Mutating a minibinder against a Streptomyces GGDEF domain-containing protein

Target sequence: MSHTLAALSAAAPLAAGWTVHGLWQHRLIDRAERDALTGLPRRTAFYKSAARILRRTRRDVVAVLVFDLDGFKQVNDVHGHAAGDTAIREIGRRLAKWAEPLGTVARLGGDEFAAVIRCPDPDTLRGALTHLHRWLCSTVTYDGLPLPLGASIGAYLHTPGPGSTVDLSAALRVADEAMYGVKQTGGGWAITRTLTPAHRTVNGRRDGRRGTDLDTGGGIQ

Starting binder sequence: MAKRSLILKGEESEDGKTAKFIVISSIDGEISKYTFKKVPLRDKRFKDNIKAEAKMILALFGYKLEDAEILEFTKRKIIVKAVEN

All structures and outcomes here were computed, and none has been tested experimentally.

1. The first step made F36H+L60E+F61E in the binder. F36 had rested on target D123, T124 and G127, L60 on target L102, C119, T124 and A128, and F61 on target H131. The variant ranked far worse than the starting design, the initial baseline, and could not be placed reliably. Polar replacements probably disrupted a hydrophobic contact surface.

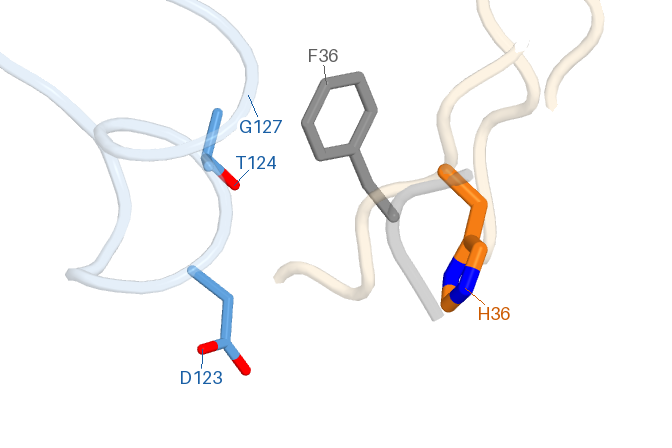
F36H near target D123, T124 and G127, with the variant laid onto the earlier pose (old side chain gray, new orange, target residues blue). Throughout, dashed lines are the polar contacts of just the one model drawn; the text goes by what most predictions agree on, which may be fewer bonds.

2. In I27Q+D28S+V39W+R42E, binder I27 had lain against target R134 and W135, D28 had hydrogen-bonded to target T139, V39 had grazed target D121 and T124, and R42 had hydrogen-bonded to target R59. Predicted affinity fell sharply, and the binding mode became uncertain. Reversing a charge near the acidic target D60 may have hurt, but no mutation could be singled out.

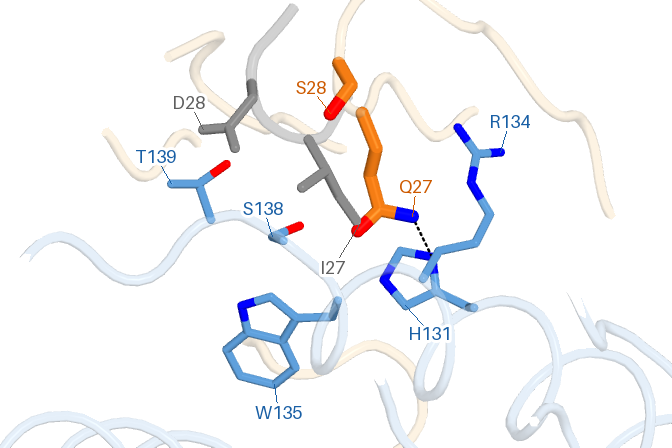
I27Q+D28S with target H131, R134, W135, S138 and T139.

3. S32E+E53R changed a binder serine hydrogen-bonded to target R134 and a glutamate that brushed target P120. It scored far above the baseline and replaced it. E32 leaned on R134, although binder E30 lost its salt bridge there. R53 lay against P120 and formed a salt bridge with target D60, so turning likely repulsion into attraction was a plausible source of the gain.

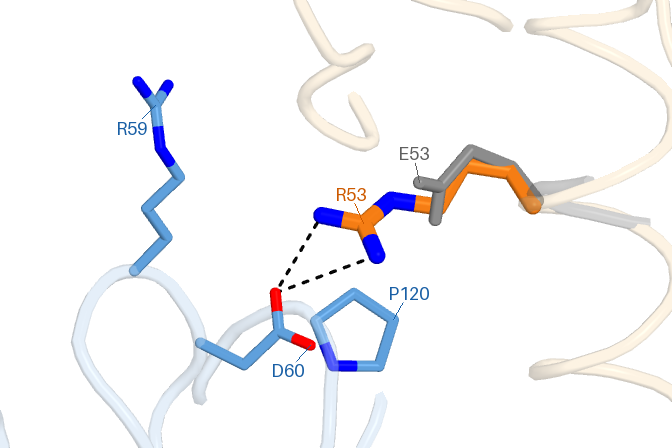
E53R with target R59, D60 and P120.

4. Before G62D+N85D, binder G62 had only skimmed target K97, W98 and W135, and N85 had no lasting contact. The pair ranked far worse, even though D62 gained a salt bridge to K97 and a hydrogen bond to the W98 backbone. The contacts did not explain this; perhaps the loop needed glycine's small size or backbone freedom.

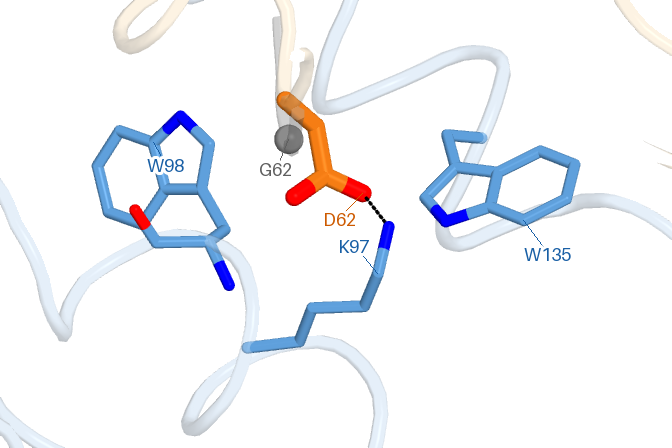
G62D with target K97, W98 and W135.

5. R4L+S25R+P40L altered binder R4, which lay on target W135 near the like-charged K97; S25, hydrogen-bonded to target H131; and P40, against target D121. Predicted affinity dropped steeply. R25 kept the hydrogen bond, but L4 lost contact, L40 hardly reached D121, and binder I27 slipped off W135. Uncovering that tryptophan may have been costly.

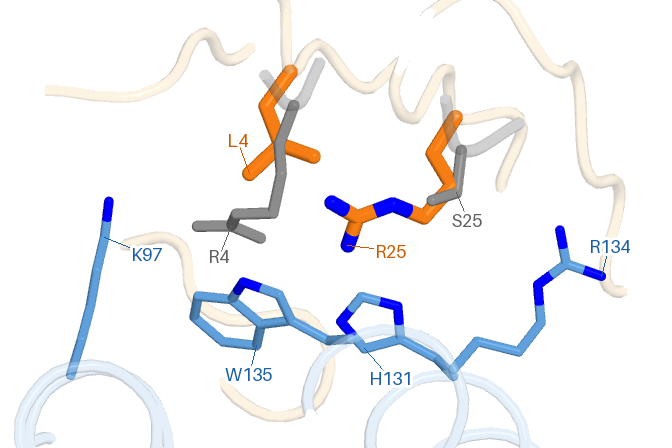
S25R+R4L with target K97, H131, R134 and W135.

6. Next came E32T+N85R, at the binder glutamate lying against target R134 and the non-contacting last residue. The ranking hardly moved, and the baseline stayed. T32 hydrogen-bonded to R134, while R85 remained free. Position 32 apparently needed no negative charge, which pointed to E53R as the main contributor in step 3.

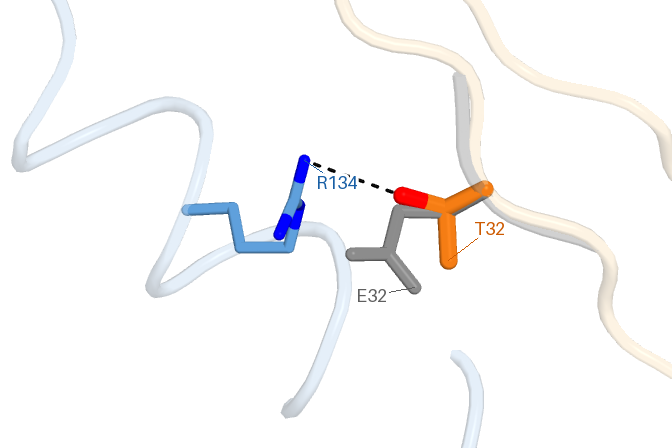
E32T with target R134.

7. With R4V+I27W+M56D, the binder changed at R4, on target W135; I27, on target H131, R134 and W135; and M56, on target R118, C119 and P120. It scored below the baseline. W27 kept the same partners, but V4 lost contact. D56 traded its packing for a salt bridge to R118 and sat near target D60, whose like charge may have offset that attraction.

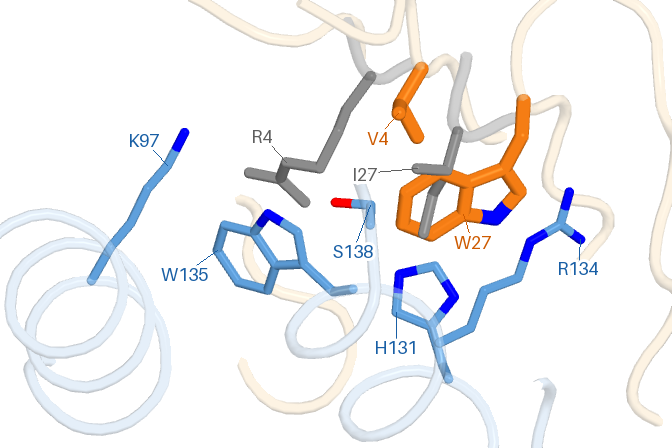
I27W+R4V with target K97, H131, R134, W135 and S138.

8. F36M+N85L replaced the binder ring covering target D123, T124 and G127, along with the free terminal asparagine. Predicted affinity was essentially unchanged, so the baseline was retained. Of those partners M36 held only T124, but binder Y34 gained a hydrogen bond to target R134 and binder F61 reached target A128, possibly compensating. L85 stayed off the target.

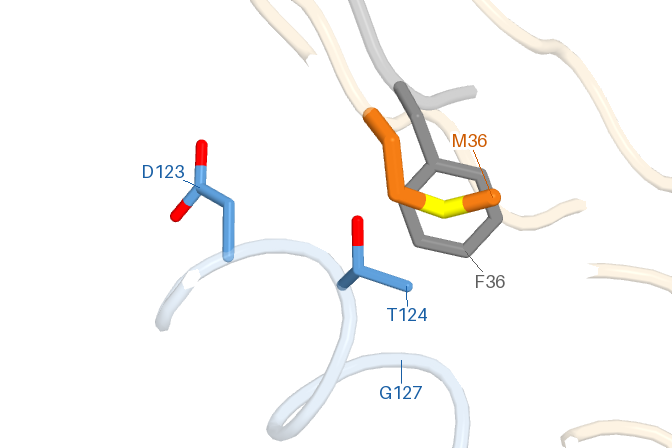
F36M with target D123, T124 and G127.

9. In R53F+N85E, binder R53 had paired with target D60 and leaned on target P120, whereas N85 had no partner. The result ranked far worse. Neither new residue made lasting contact, and binder M56 came away from target R118 and C119. Since position 85 had tolerated arginine and leucine, the lost salt bridge was the likelier cause, though an acidic terminus had also featured in step 4.

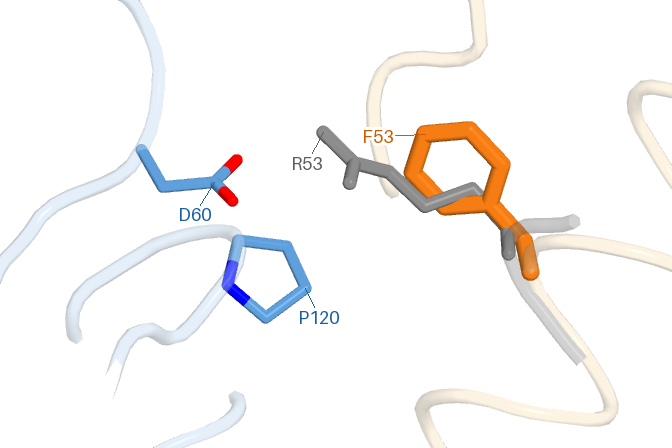
R53F with target D60 and P120.

10. A2V+F46P+A52R+M56H involved binder A2, which grazed target R94, S138 and T139; F46 and A52, both without steady partners; and M56, against target R118, C119 and P120. Predicted affinity rose, and this became the baseline. V2 settled on S138, while P46 and R52 stayed clear. H56 preserved methionine's packing and added a hydrogen bond to the R118 backbone, a plausible but unisolated benefit.

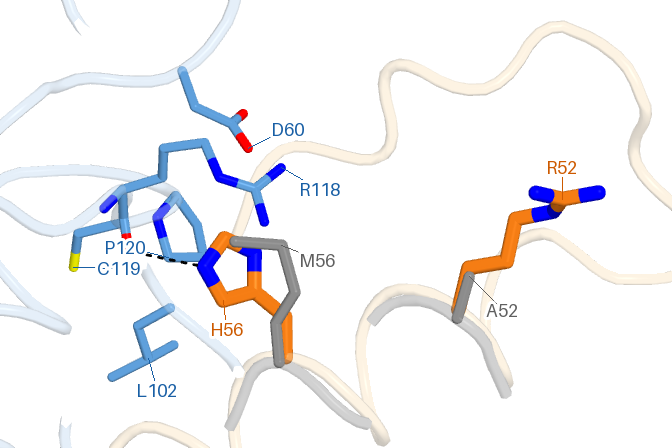
M56H+A52R with target D60, L102, R118, C119 and P120.

11. Ahead of K44I+L60V+F61Q, binder K44 had sat near the like-charged target R59, L60 against target L102, C119 and A128, and F61 against target H131. The variant scored far below the baseline, with no dependable placement. As in step 1, losing the large hydrophobic side chains at 60 and 61 probably mattered, outweighing any relief of repulsion.

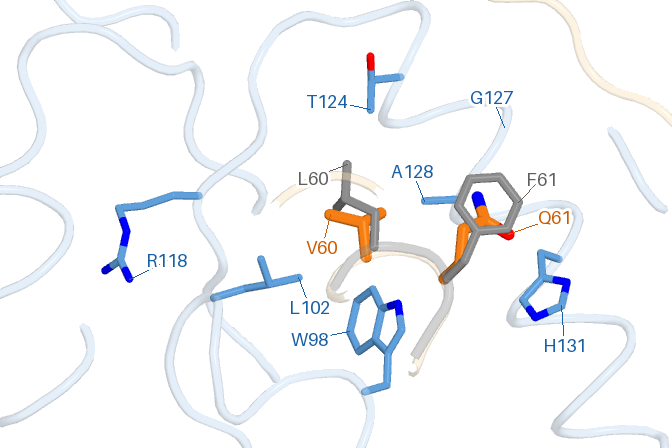
L60V+F61Q with target W98, L102, R118, T124, G127, A128 and H131.

12. I27Q+G62E changed the binder isoleucine spanning target H131, R134 and W135 and the glycine skimming target K97, W98 and W135. It ranked far worse. E62 reached W98 and W135 and hydrogen-bonded to H131, but Q27 lost contact and binder R4 left W135. The glutamate may have crowded out its neighbours, or glutamine may have been too polar for this aromatic patch.

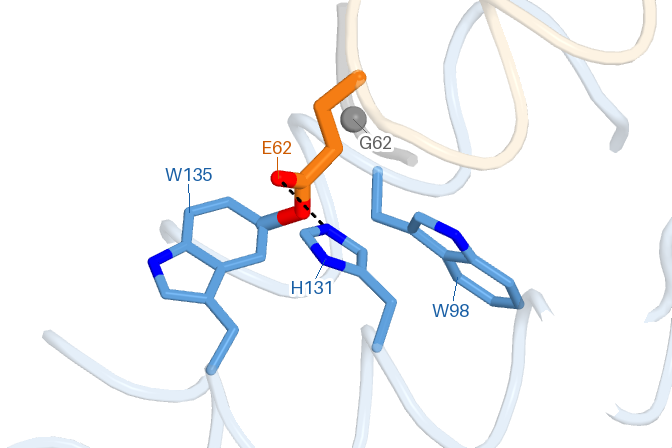
G62E with target W98, H131 and W135.

13. For E32N+R42Q+F61Q, the original binder contacts were E32's salt bridge to target R134, R42's salt bridge to target D60 and hydrogen bonds to the target R59 and P120 backbones, and F61's packing against target H131. Predicted affinity fell heavily, leaving no trustworthy pose. Position 32 had already accepted a neutral residue, making R42Q and F61Q the stronger suspects.

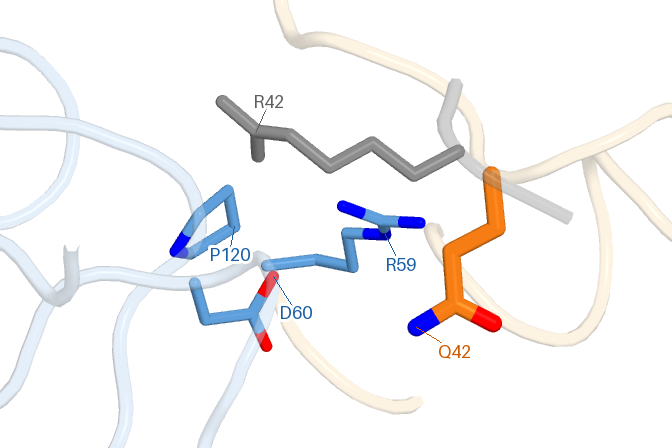
R42Q with target R59, D60 and P120.

14. In I57V+Y63F+E72K, binder I57 had touched target T124, while Y63 and E72 had no regular partners. This combination ranked better and was carried forward as the baseline. None of the new residues held a target contact, and binder S25 lost its hydrogen bond to target H131. The contacts left the gain unexplained; the binder's own packing or charge may have contributed.

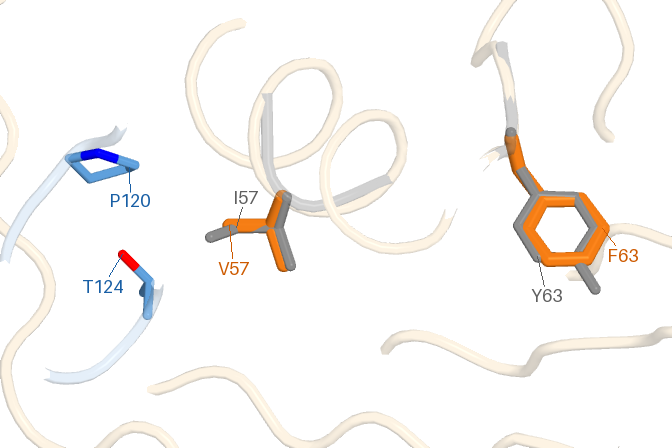
I57V+Y63F with target P120 and T124.

15. V2T+L60H altered binder V2, resting on target S138, and L60, nestled among target L102, C119, P120 and A128. It scored far below the baseline. T2 hydrogen-bonded to target R94 and S138, and H60 kept leucine's partners while hydrogen-bonding to the target R118 backbone. However, binder V39 lost its packing and binder R42 its salt bridge. A polar ring probably fitted this largely hydrophobic pocket poorly.

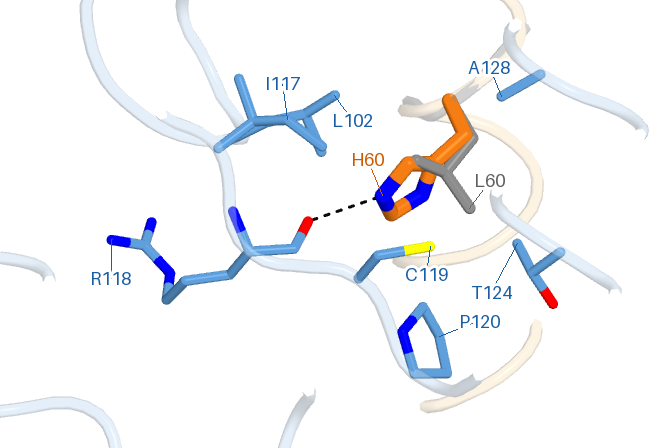
L60H with target L102, I117, R118, C119, P120, T124 and A128.

16. Before S25D+K64I, binder S25 had only brushed target H131 and R134, and K64 had formed a salt bridge with target E100. The variant ranked level with the baseline, which was kept. D25 gained a hydrogen bond to H131 and a salt bridge to R134, while I64 lost contact. The gain and loss may have cancelled, or neither mattered much.

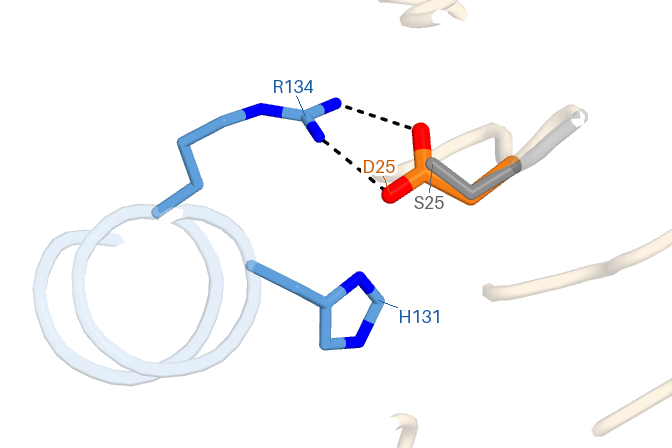
S25D with target H131 and R134.

17. V39A+R42H changed binder V39, against target P120 and T124, and R42, bonded to target R59, D60 and P120. Predicted affinity declined sharply. A39 merely grazed target D121. H42 stayed against R59 with its backbone hydrogen bond, but lost the salt bridge and side-chain hydrogen bonds. Shorter side chains probably could not reach across this part of the interface.

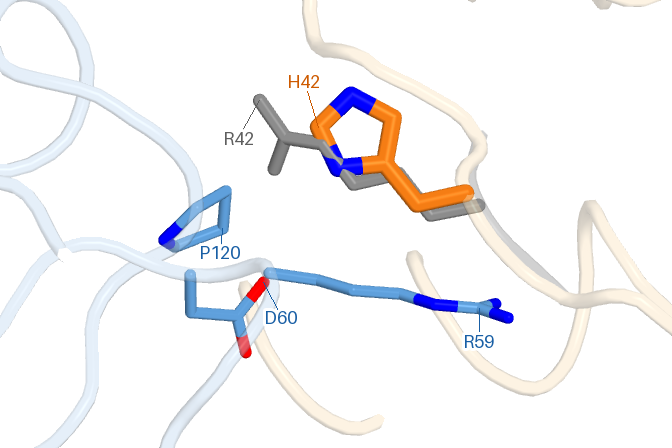
V39A+R42H's position 42 mutation, R42H, with target R59, D60 and P120.

The best design came from step 14. It carried A2V+S32E+F46P+A52R+E53R+M56H+I57V+Y63F+E72K, ranked far better than the start and had a confidently predicted interface.

Final binder sequence: MVKRSLILKGEESEDGKTAKFIVISSIDGEIEKYTFKKVPLRDKRPKDNIKRRAKHVLALFGFKLEDAEILKFTKRKIIVKAVEN

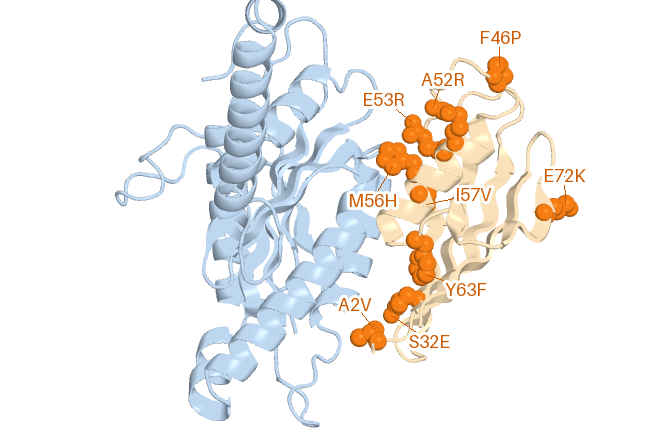
The final complex, with the target pale blue, the binder pale orange and side chains that differ from the start as orange spheres.

The predictions favored a hydrophobic center: binder L60 among target L102, C119, P120 and A128, and binder F61 against target H131. Beside it, they favored arginines at binder positions 42 and 53, both pairing with target D60, and histidine at 56, combining packing with a hydrogen bond to the target R118 backbone. Target W135 was covered by binder I27 and R4 in the best design, with glycine nearby at binder position 62. Binder position 32 accepted glutamate or threonine, and 36 phenylalanine or methionine.

The predictions disfavored variants with polar or smaller residues at binder positions 60 and 61, acids at 62 or near target D60, or replacements for R4, R42 or R53. These mutations always came in combination, so their individual effects remain inferences. Extra hydrogen bonds and salt bridges did not ensure higher predicted affinity, especially when existing packing was lost.